# Editing a nanobody against an Alphaproteobacteria toxin

The target was a toxin from Alphaproteobacteria.

Target sequence: MRRLDFARAALADLDAIYRHSLTEFGEAQADHYAGMIDAAFQLLAEFPEAGVLVPDRVDGLRRRNVGAHAILYQALTNRVRIVRLLHQRMDPNRHL

Starting nanobody, numbered sequentially along the chain: QVQLQESGGGLVQAGGSLRLSCAASGRTSSIGAFGWFRQAPGKEREFVAAIYVKFSGTNYADSVKGRFTISRDNAKNTVYLQMNSLKPEDTAVYYCAASTGIFIGGDYDYWGQGTQVTVSS

Here is the predicted structure of the unmutated complex.
Amino acid sequence: MRRLDFARAALADLDAIYRHSLTEFGEAQADHYAGMIDAAFQLLAEFPEAGVLVPDRVDGLRRRNVGAHAILYQALTNRVRIVRLLHQRMDPNRHL
Amino acid sequence: QVQLQESGGGLVQAGGSLRLSCAASGRTSSIGAFGWFRQAPGKEREFVAAIYVKFSGTNYADSVKGRFTISRDNAKNTVYLQMNSLKPEDTAVYYCAASTGIFIGGDYDYWGQGTQVTVSS
Repeated sequence: MRRLDFARAALADLDAIYRHSLTEFGEAQADHYAGMIDAAFQLLAEFPEAGVLVPDRVDGLRRRNVGAHAILYQALTNRVRIVRLLHQRMDPNRHL
Repeated sequence: QVQLQESGGGLVQAGGSLRLSCAASGRTSSIGAFGWFRQAPGKEREFVAAIYVKFSGTNYADSVKGRFTISRDNAKNTVYLQMNSLKPEDTAVYYCAASTGIFIGGDYDYWGQGTQVTVSS
């Protein structure tokens, strides 16, 4: 399993997602959704190439969907770097 | 309310190791992230490492990557900073910090009183 780390923008995305979920659906649902996202992170740490390559990039950025969001990440030699979490209808090349 | 108490600081030779501990008490179920910060004399406090309660992962300042490791026990009441390959520039007061609620990358709400780490050359 590779180690996970987070870009600053990914931490901001996670905060915004959790805060929105808490406001709209309450703590139990926000925690459940956070758990789904964390399970997806752990899957990527075990299988770093499970996501698909984002087209028209040279940095090896990959995408894996979870719930209503896409995890944008890089499979690096010794770690998986979580770069962003964007709502699924957003174009990753326009929001990175 | 959350209380944080650091321990494990001291004097160590360059190249040596120390392990800092941070014991959390009070309403610890509300903590979303733990961090370690440090402040050398005459300098601003700087981020060292973070660990997150709701997500599997860690972050480190570039100056400590590969040398320091943040970890947390299964009870979620104690956070550690393993510091290896210590350098004189690591000399500082080290603070444990905790953030409550949803501010995983935001400001830290609770702070310990600090523990001194001194690395001699």

All structures and binding outcomes here were computed predictions, not experimental measurements.

## Step 1: T100R

The binder's T100, in the CDR3 loop, had no consistent contact with the target. T100R was a large predicted loss for binding, so the starting design remained the parent. The arginine found no partner either, and the backbone hydrogen bond between binder T58 and target L4 disappeared, suggesting an indirect effect on how the nanobody sat.

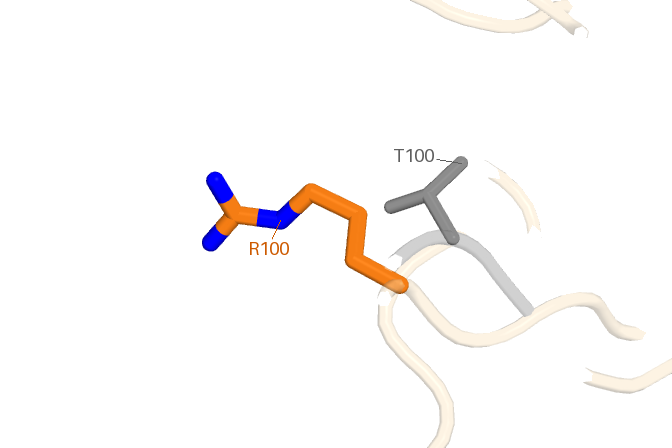
T100R, with the old side chain gray and the new one orange; target residues, blue in close-ups, are too distant to appear here. Each close-up shows one of several predicted models, with close polar atoms joined by dashes; only those that persist from model to model count as bonds in the text.

## Step 2: T58Y

In CDR2, T58 paired backbone to backbone with L4, on a target strand. Predicted affinity after T58Y fell far below the parent's. The tyrosine only grazed target L4, D5 and F6, and the hydrogen bond was gone. Its bulk probably kept the backbones apart.

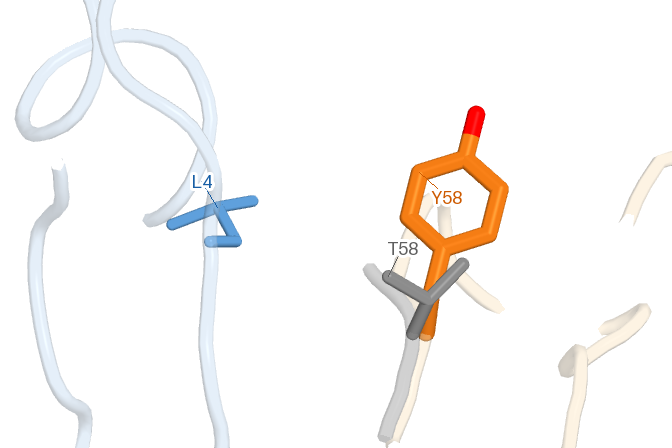
T58Y beside target L4.

## Step 3: S56P

S56, also in CDR2, hydrogen-bonded to target D38 through both backbone and side chain, and rested against target Q42. Here S56P sharply lowered predicted binding. The model could not place the variant reliably. Proline lacks both a backbone NH and a hydroxyl, so it plausibly left D38 without its donors.

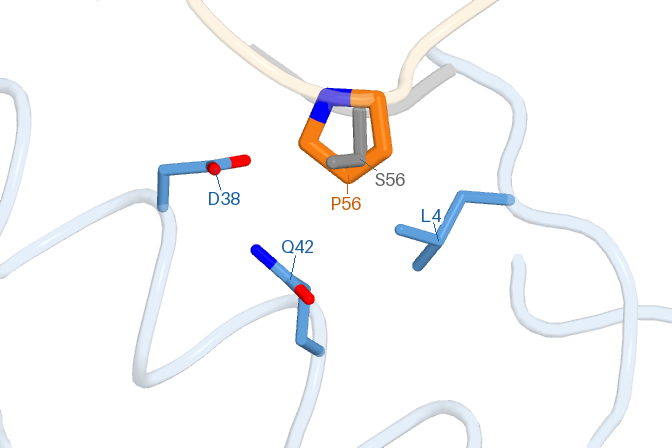
S56P laid onto the parent's pose, with target L4, D38 and Q42.

## Step 4: F55T

The ring of CDR2's F55 lay against target L14, A34, I37, D38 and F41, a mostly hydrophobic helical patch. The binder with F55T was predicted to underperform the parent by far. No dependable pose emerged, and threonine was probably too small and polar to cover that patch.

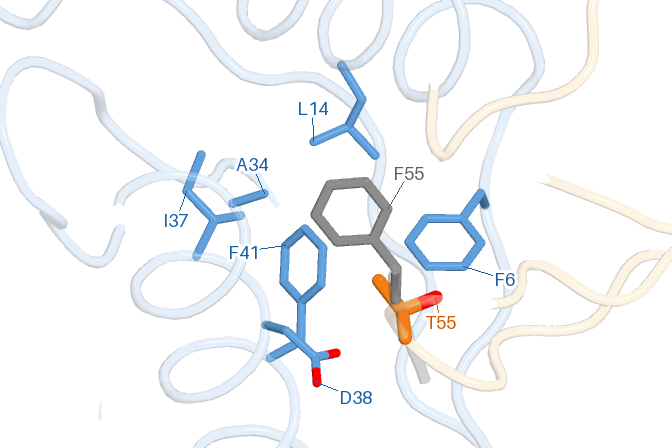
F55T laid onto the parent's pose, with target F6, L14, A34, I37, D38 and F41.

## Step 5: F103L+I104G

In CDR3, F103 leaned on target R19, while I104 brushed target L11 and D15. When modeled, F103L+I104G appeared to enhance binding, and the variant became the parent. L103 packed against target L14 and D15 and hydrogen-bonded to D15 through its backbone, while G104 only skimmed D15. Leucine may have fitted the helix better, although this step alone could not separate the edits.

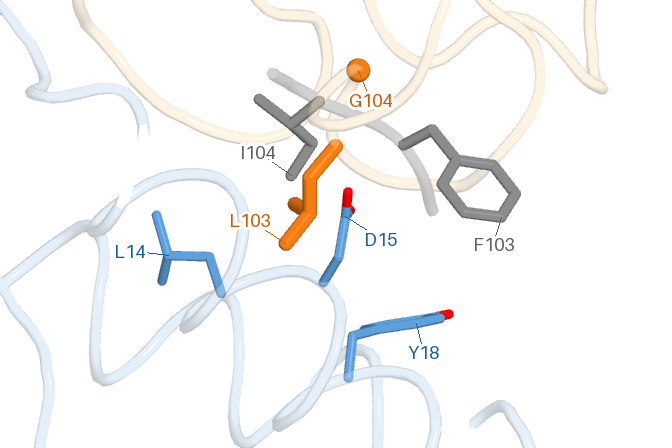
F103L+I104G with target L14, D15 and Y18, the old binder laid onto the new pose.

## Step 6: G104I

The binder's G104 had only a glancing contact with target D15. Restoring isoleucine with G104I was a predicted gain for binding and was carried forward. The contacts did not explain it: I104 made no lasting contact, and binder L103 left target L14. The new parent differed from the start only by F103L, which isolated the leucine as beneficial.

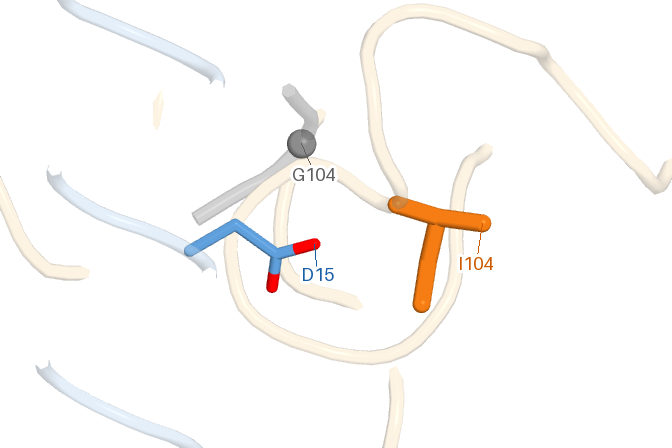
G104I with target D15, the old binder laid onto the new pose.

## Step 7: S56F+L103F

The parent's S56 hydrogen-bonded to target D38 and Q42, and its L103 now touched target L11. Computed affinity after S56F+L103F dropped steeply, and the binder's placement became uncertain. Either edit could have been responsible, since one traded a small hydrogen-bond donor for a bulky ring and the other undid the helpful leucine.

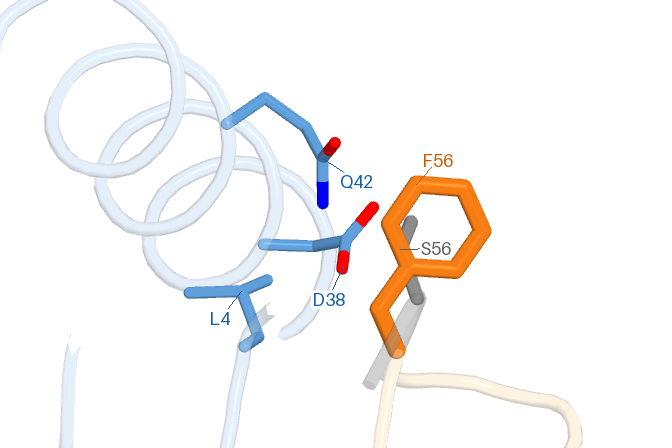
S56F with target L4, D38 and Q42.

## Step 8: I102N

I102 in CDR3 packed against target D15 and Y18. Here I102N greatly lowered predicted binding. The asparagine only brushed target D15 and R19; elsewhere, binder I104 met target D15 and binder S56 stopped packing against target Q42. A polar amide probably could not replace isoleucine's nonpolar surface along the helix.

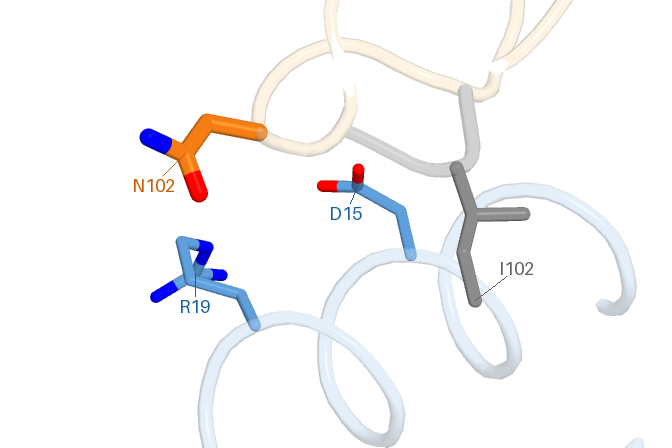
I102N with target D15 and R19, the old binder laid onto the new pose.

## Step 9: G101R

G101 in CDR3 made no persistent contact. The binder with G101R was predicted to outbind the parent and replaced it. The arginine lay along target D15 and R19 and formed a salt bridge with D15, which likely outweighed repulsion from R19. Binder I104 also gained packing and a backbone hydrogen bond with target R8, although binder S56 lost its packing against target Q42.

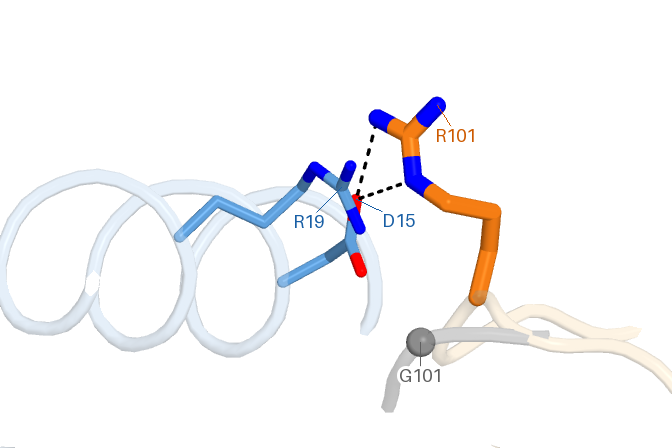
G101R with target D15 and R19.

## Step 10: N59R+I102V

CDR2's N59 hydrogen-bonded to the backbone of target F6. The binder's I102 now covered target L11, L14 and D15, its backbone bonding to D15. When modeled, N59R+I102V appeared to impair binding severely, and no trustworthy pose resulted. Arginine may have disrupted the strand contact, or valine may have been too short for the helix; neither was tested alone.

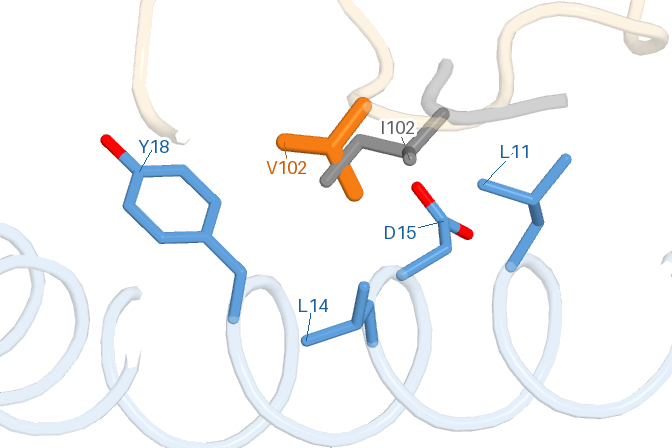
I102V with target L11, L14, D15 and Y18.

## Step 11: I104N

The binder's I104 touched target R8 and L11, with a backbone hydrogen bond to R8. I104N was predicted to be about binding-neutral, and the parent was kept. Asparagine retained only the L11 packing, suggesting that the R8 contacts contributed little.

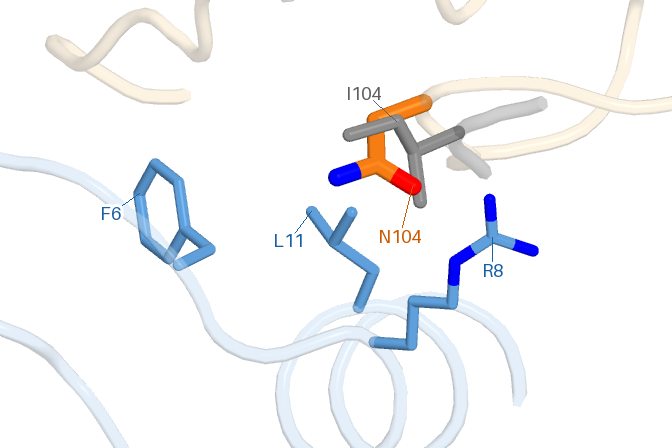
I104N with target F6, R8 and L11.

## Step 12: G57F

G57 in CDR2 lightly touched target L4 and F6. Expected affinity after G57F decreased greatly relative to the parent. The ring reached target F6, L11, L14 and F41, and binder K54 gained packing against target D31. However, binder Y52 lost target F6 and L11, and binder T58 lost its bond to target L4. The new ring apparently displaced interactions worth more than those it added.

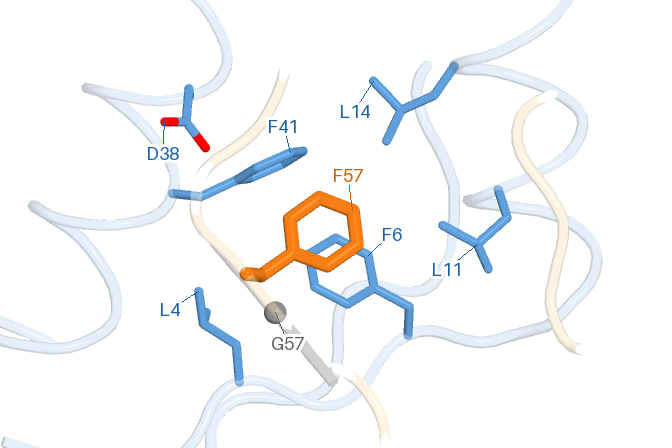
G57F with target L4, F6, L11, L14, D38 and F41.

## Step 13: Y52E

Y52 in CDR2 rested on target F6 and L11. Here Y52E lowered modeled binding by a wide margin. Glutamate held no stable contact, and binder T58 and N59 lost their hydrogen bonds to the target strand, though binder I102 gained target Y18. A charge probably suited this greasy surface poorly, and the ring may have braced the strand pairing.

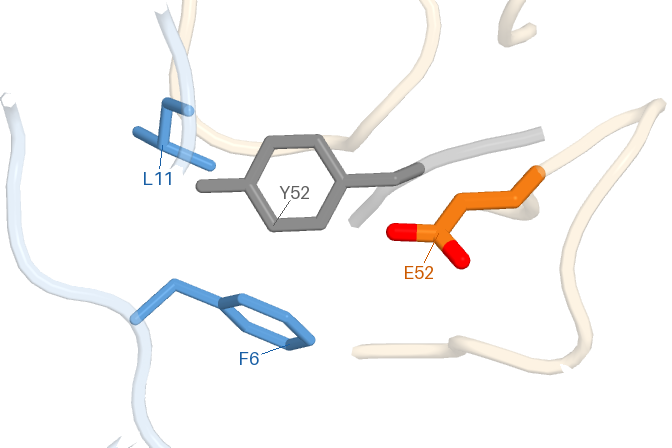
Y52E with target F6 and L11.

## Step 14: F55Y+G105L

The binder's F55 occupied its hydrophobic patch, while G105 in CDR3 just reached target R8. The binder with F55Y+G105L underperformed the parent in the prediction, plainly but not drastically. Y55 kept the same partners, L105 packed against R8, and binder S56 regained target Q42. However, target D15 lost its salt bridge with binder R101 and its contacts with binder I102. That may have been the cost, but it could not be assigned to either edit.

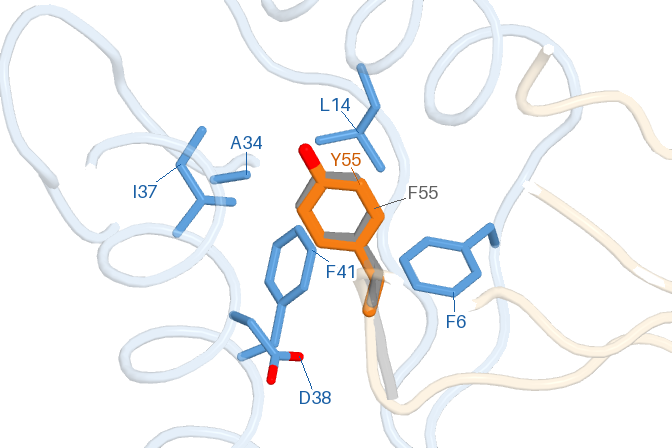
F55Y with target F6, L14, A34, I37, D38 and F41.

## Step 15: R101Q

The binder's R101 formed a salt bridge with target D15, close to target R19. When modeled, R101Q appeared to weaken binding greatly. Glutamine made only faint contact with either residue. Since glycine was also inferior here, arginine's charge and reach probably both mattered.

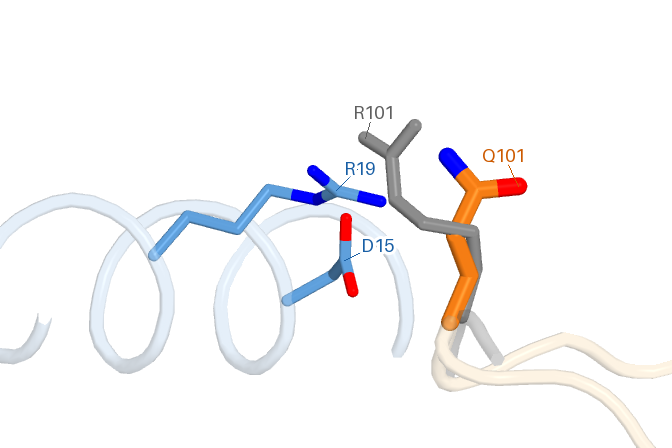
R101Q with target D15 and R19.

## Step 16: T58N+I102L

Binder T58 paired with the backbone of target L4, and binder I102 engaged target L11, L14 and D15. T58N+I102L was roughly neutral for predicted binding and was not adopted. Both new residues preserved those contacts, although binder I104 lost its hydrogen bond to target R8. Unlike tyrosine at 58 and asparagine at 102, these replacements were probably close enough to the originals in size and polarity.

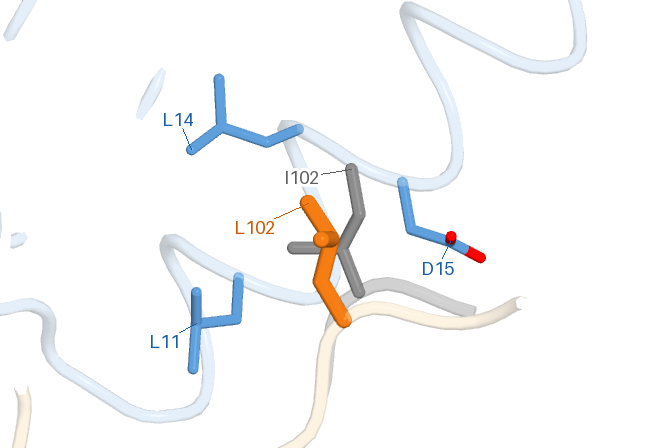
I102L with target L11, L14 and D15.

## Step 17: G57S+I104S

Binder G57 grazed target L4 and F6, while binder I104 contacted target R8 and L11. Predicted affinity after G57S+I104S fell far below the parent's, and the complex could not be modeled with confidence. Because position 104 had tolerated polar asparagine, suspicion fell on G57S. Position 57 may need glycine's small size or backbone freedom, though the paired edit left this unproven.

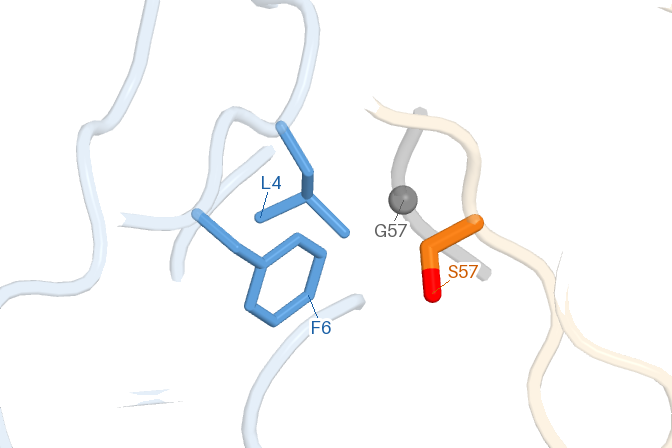
G57S with target L4 and F6.

## Step 18: F34M+S56P

F34 in CDR1 had no regular target contact, whereas binder S56 hydrogen-bonded to target D38. Here F34M+S56P strongly lowered computed binding and left the pose unresolved. S56P alone had done the same, so proline was a sufficient explanation, and the effect of F34M remained unknown.

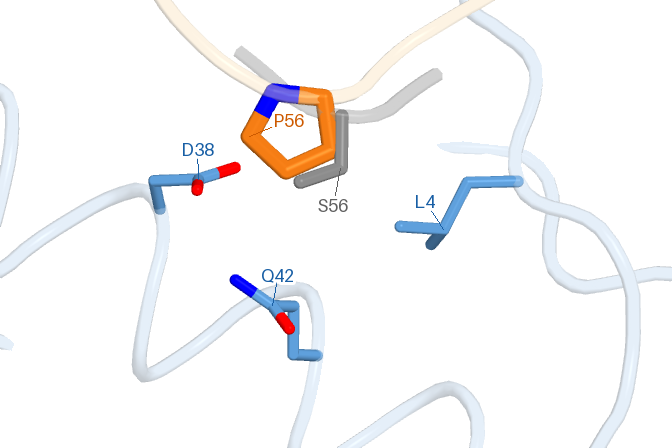
S56P laid onto the parent's pose, with target L4, D38 and Q42.

## The final design and what the target favored

The best design came from step 9 and carried G101R+F103L. It was predicted to bind far better than the start, with a confidently modeled interface.

Final sequence: QVQLQESGGGLVQAGGSLRLSCAASGRTSSIGAFGWFRQAPGKEREFVAAIYVKFSGTNYADSVKGRFTISRDNAKNTVYLQMNSLKPEDTAVYYCAASTRILIGGDYDYWGQGTQVTVSS

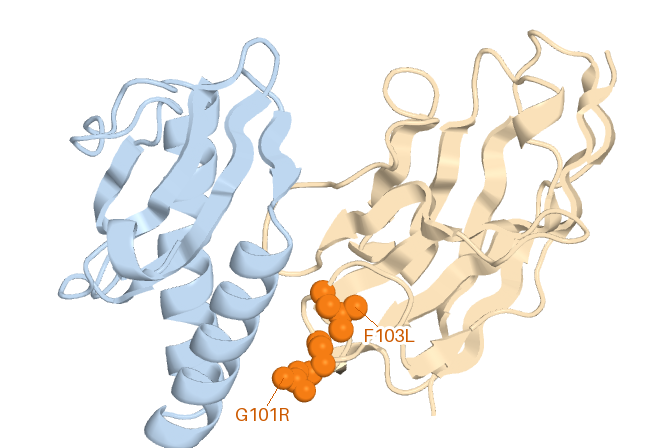
The whole final complex, with the target pale blue, the binder pale orange and side chains that differ from the start as orange spheres.

The predictions favored keeping CDR2 largely intact: aromatic Y52 on target F6 and L11, hydrophobic F55 in the patch around target I37 and F41, small S56 donating hydrogen bonds to target D38, and glycine at 57. Binder positions 58 and 59 held the target strand, with threonine or asparagine accepted at 58 and asparagine retained at 59. Binder K54 formed a salt bridge with target D31 but was never varied.

In CDR3, the predictions favored arginine at 101 to pair with target D15, isoleucine or leucine at 102 against the helix, and leucine over phenylalanine at 103, even though L103 had no steady contact in the final model. Position 104 accepted isoleucine or asparagine, with glycine poorer than isoleucine.

They disfavored glutamate at binder position 52, a small polar residue at 55, proline at 56, large rings at 57 or 58, arginine at 100, and neutral amides at 101 or 102. Extra packing was not predicted to help when it came at the expense of the strand pairing or the hold on target D15.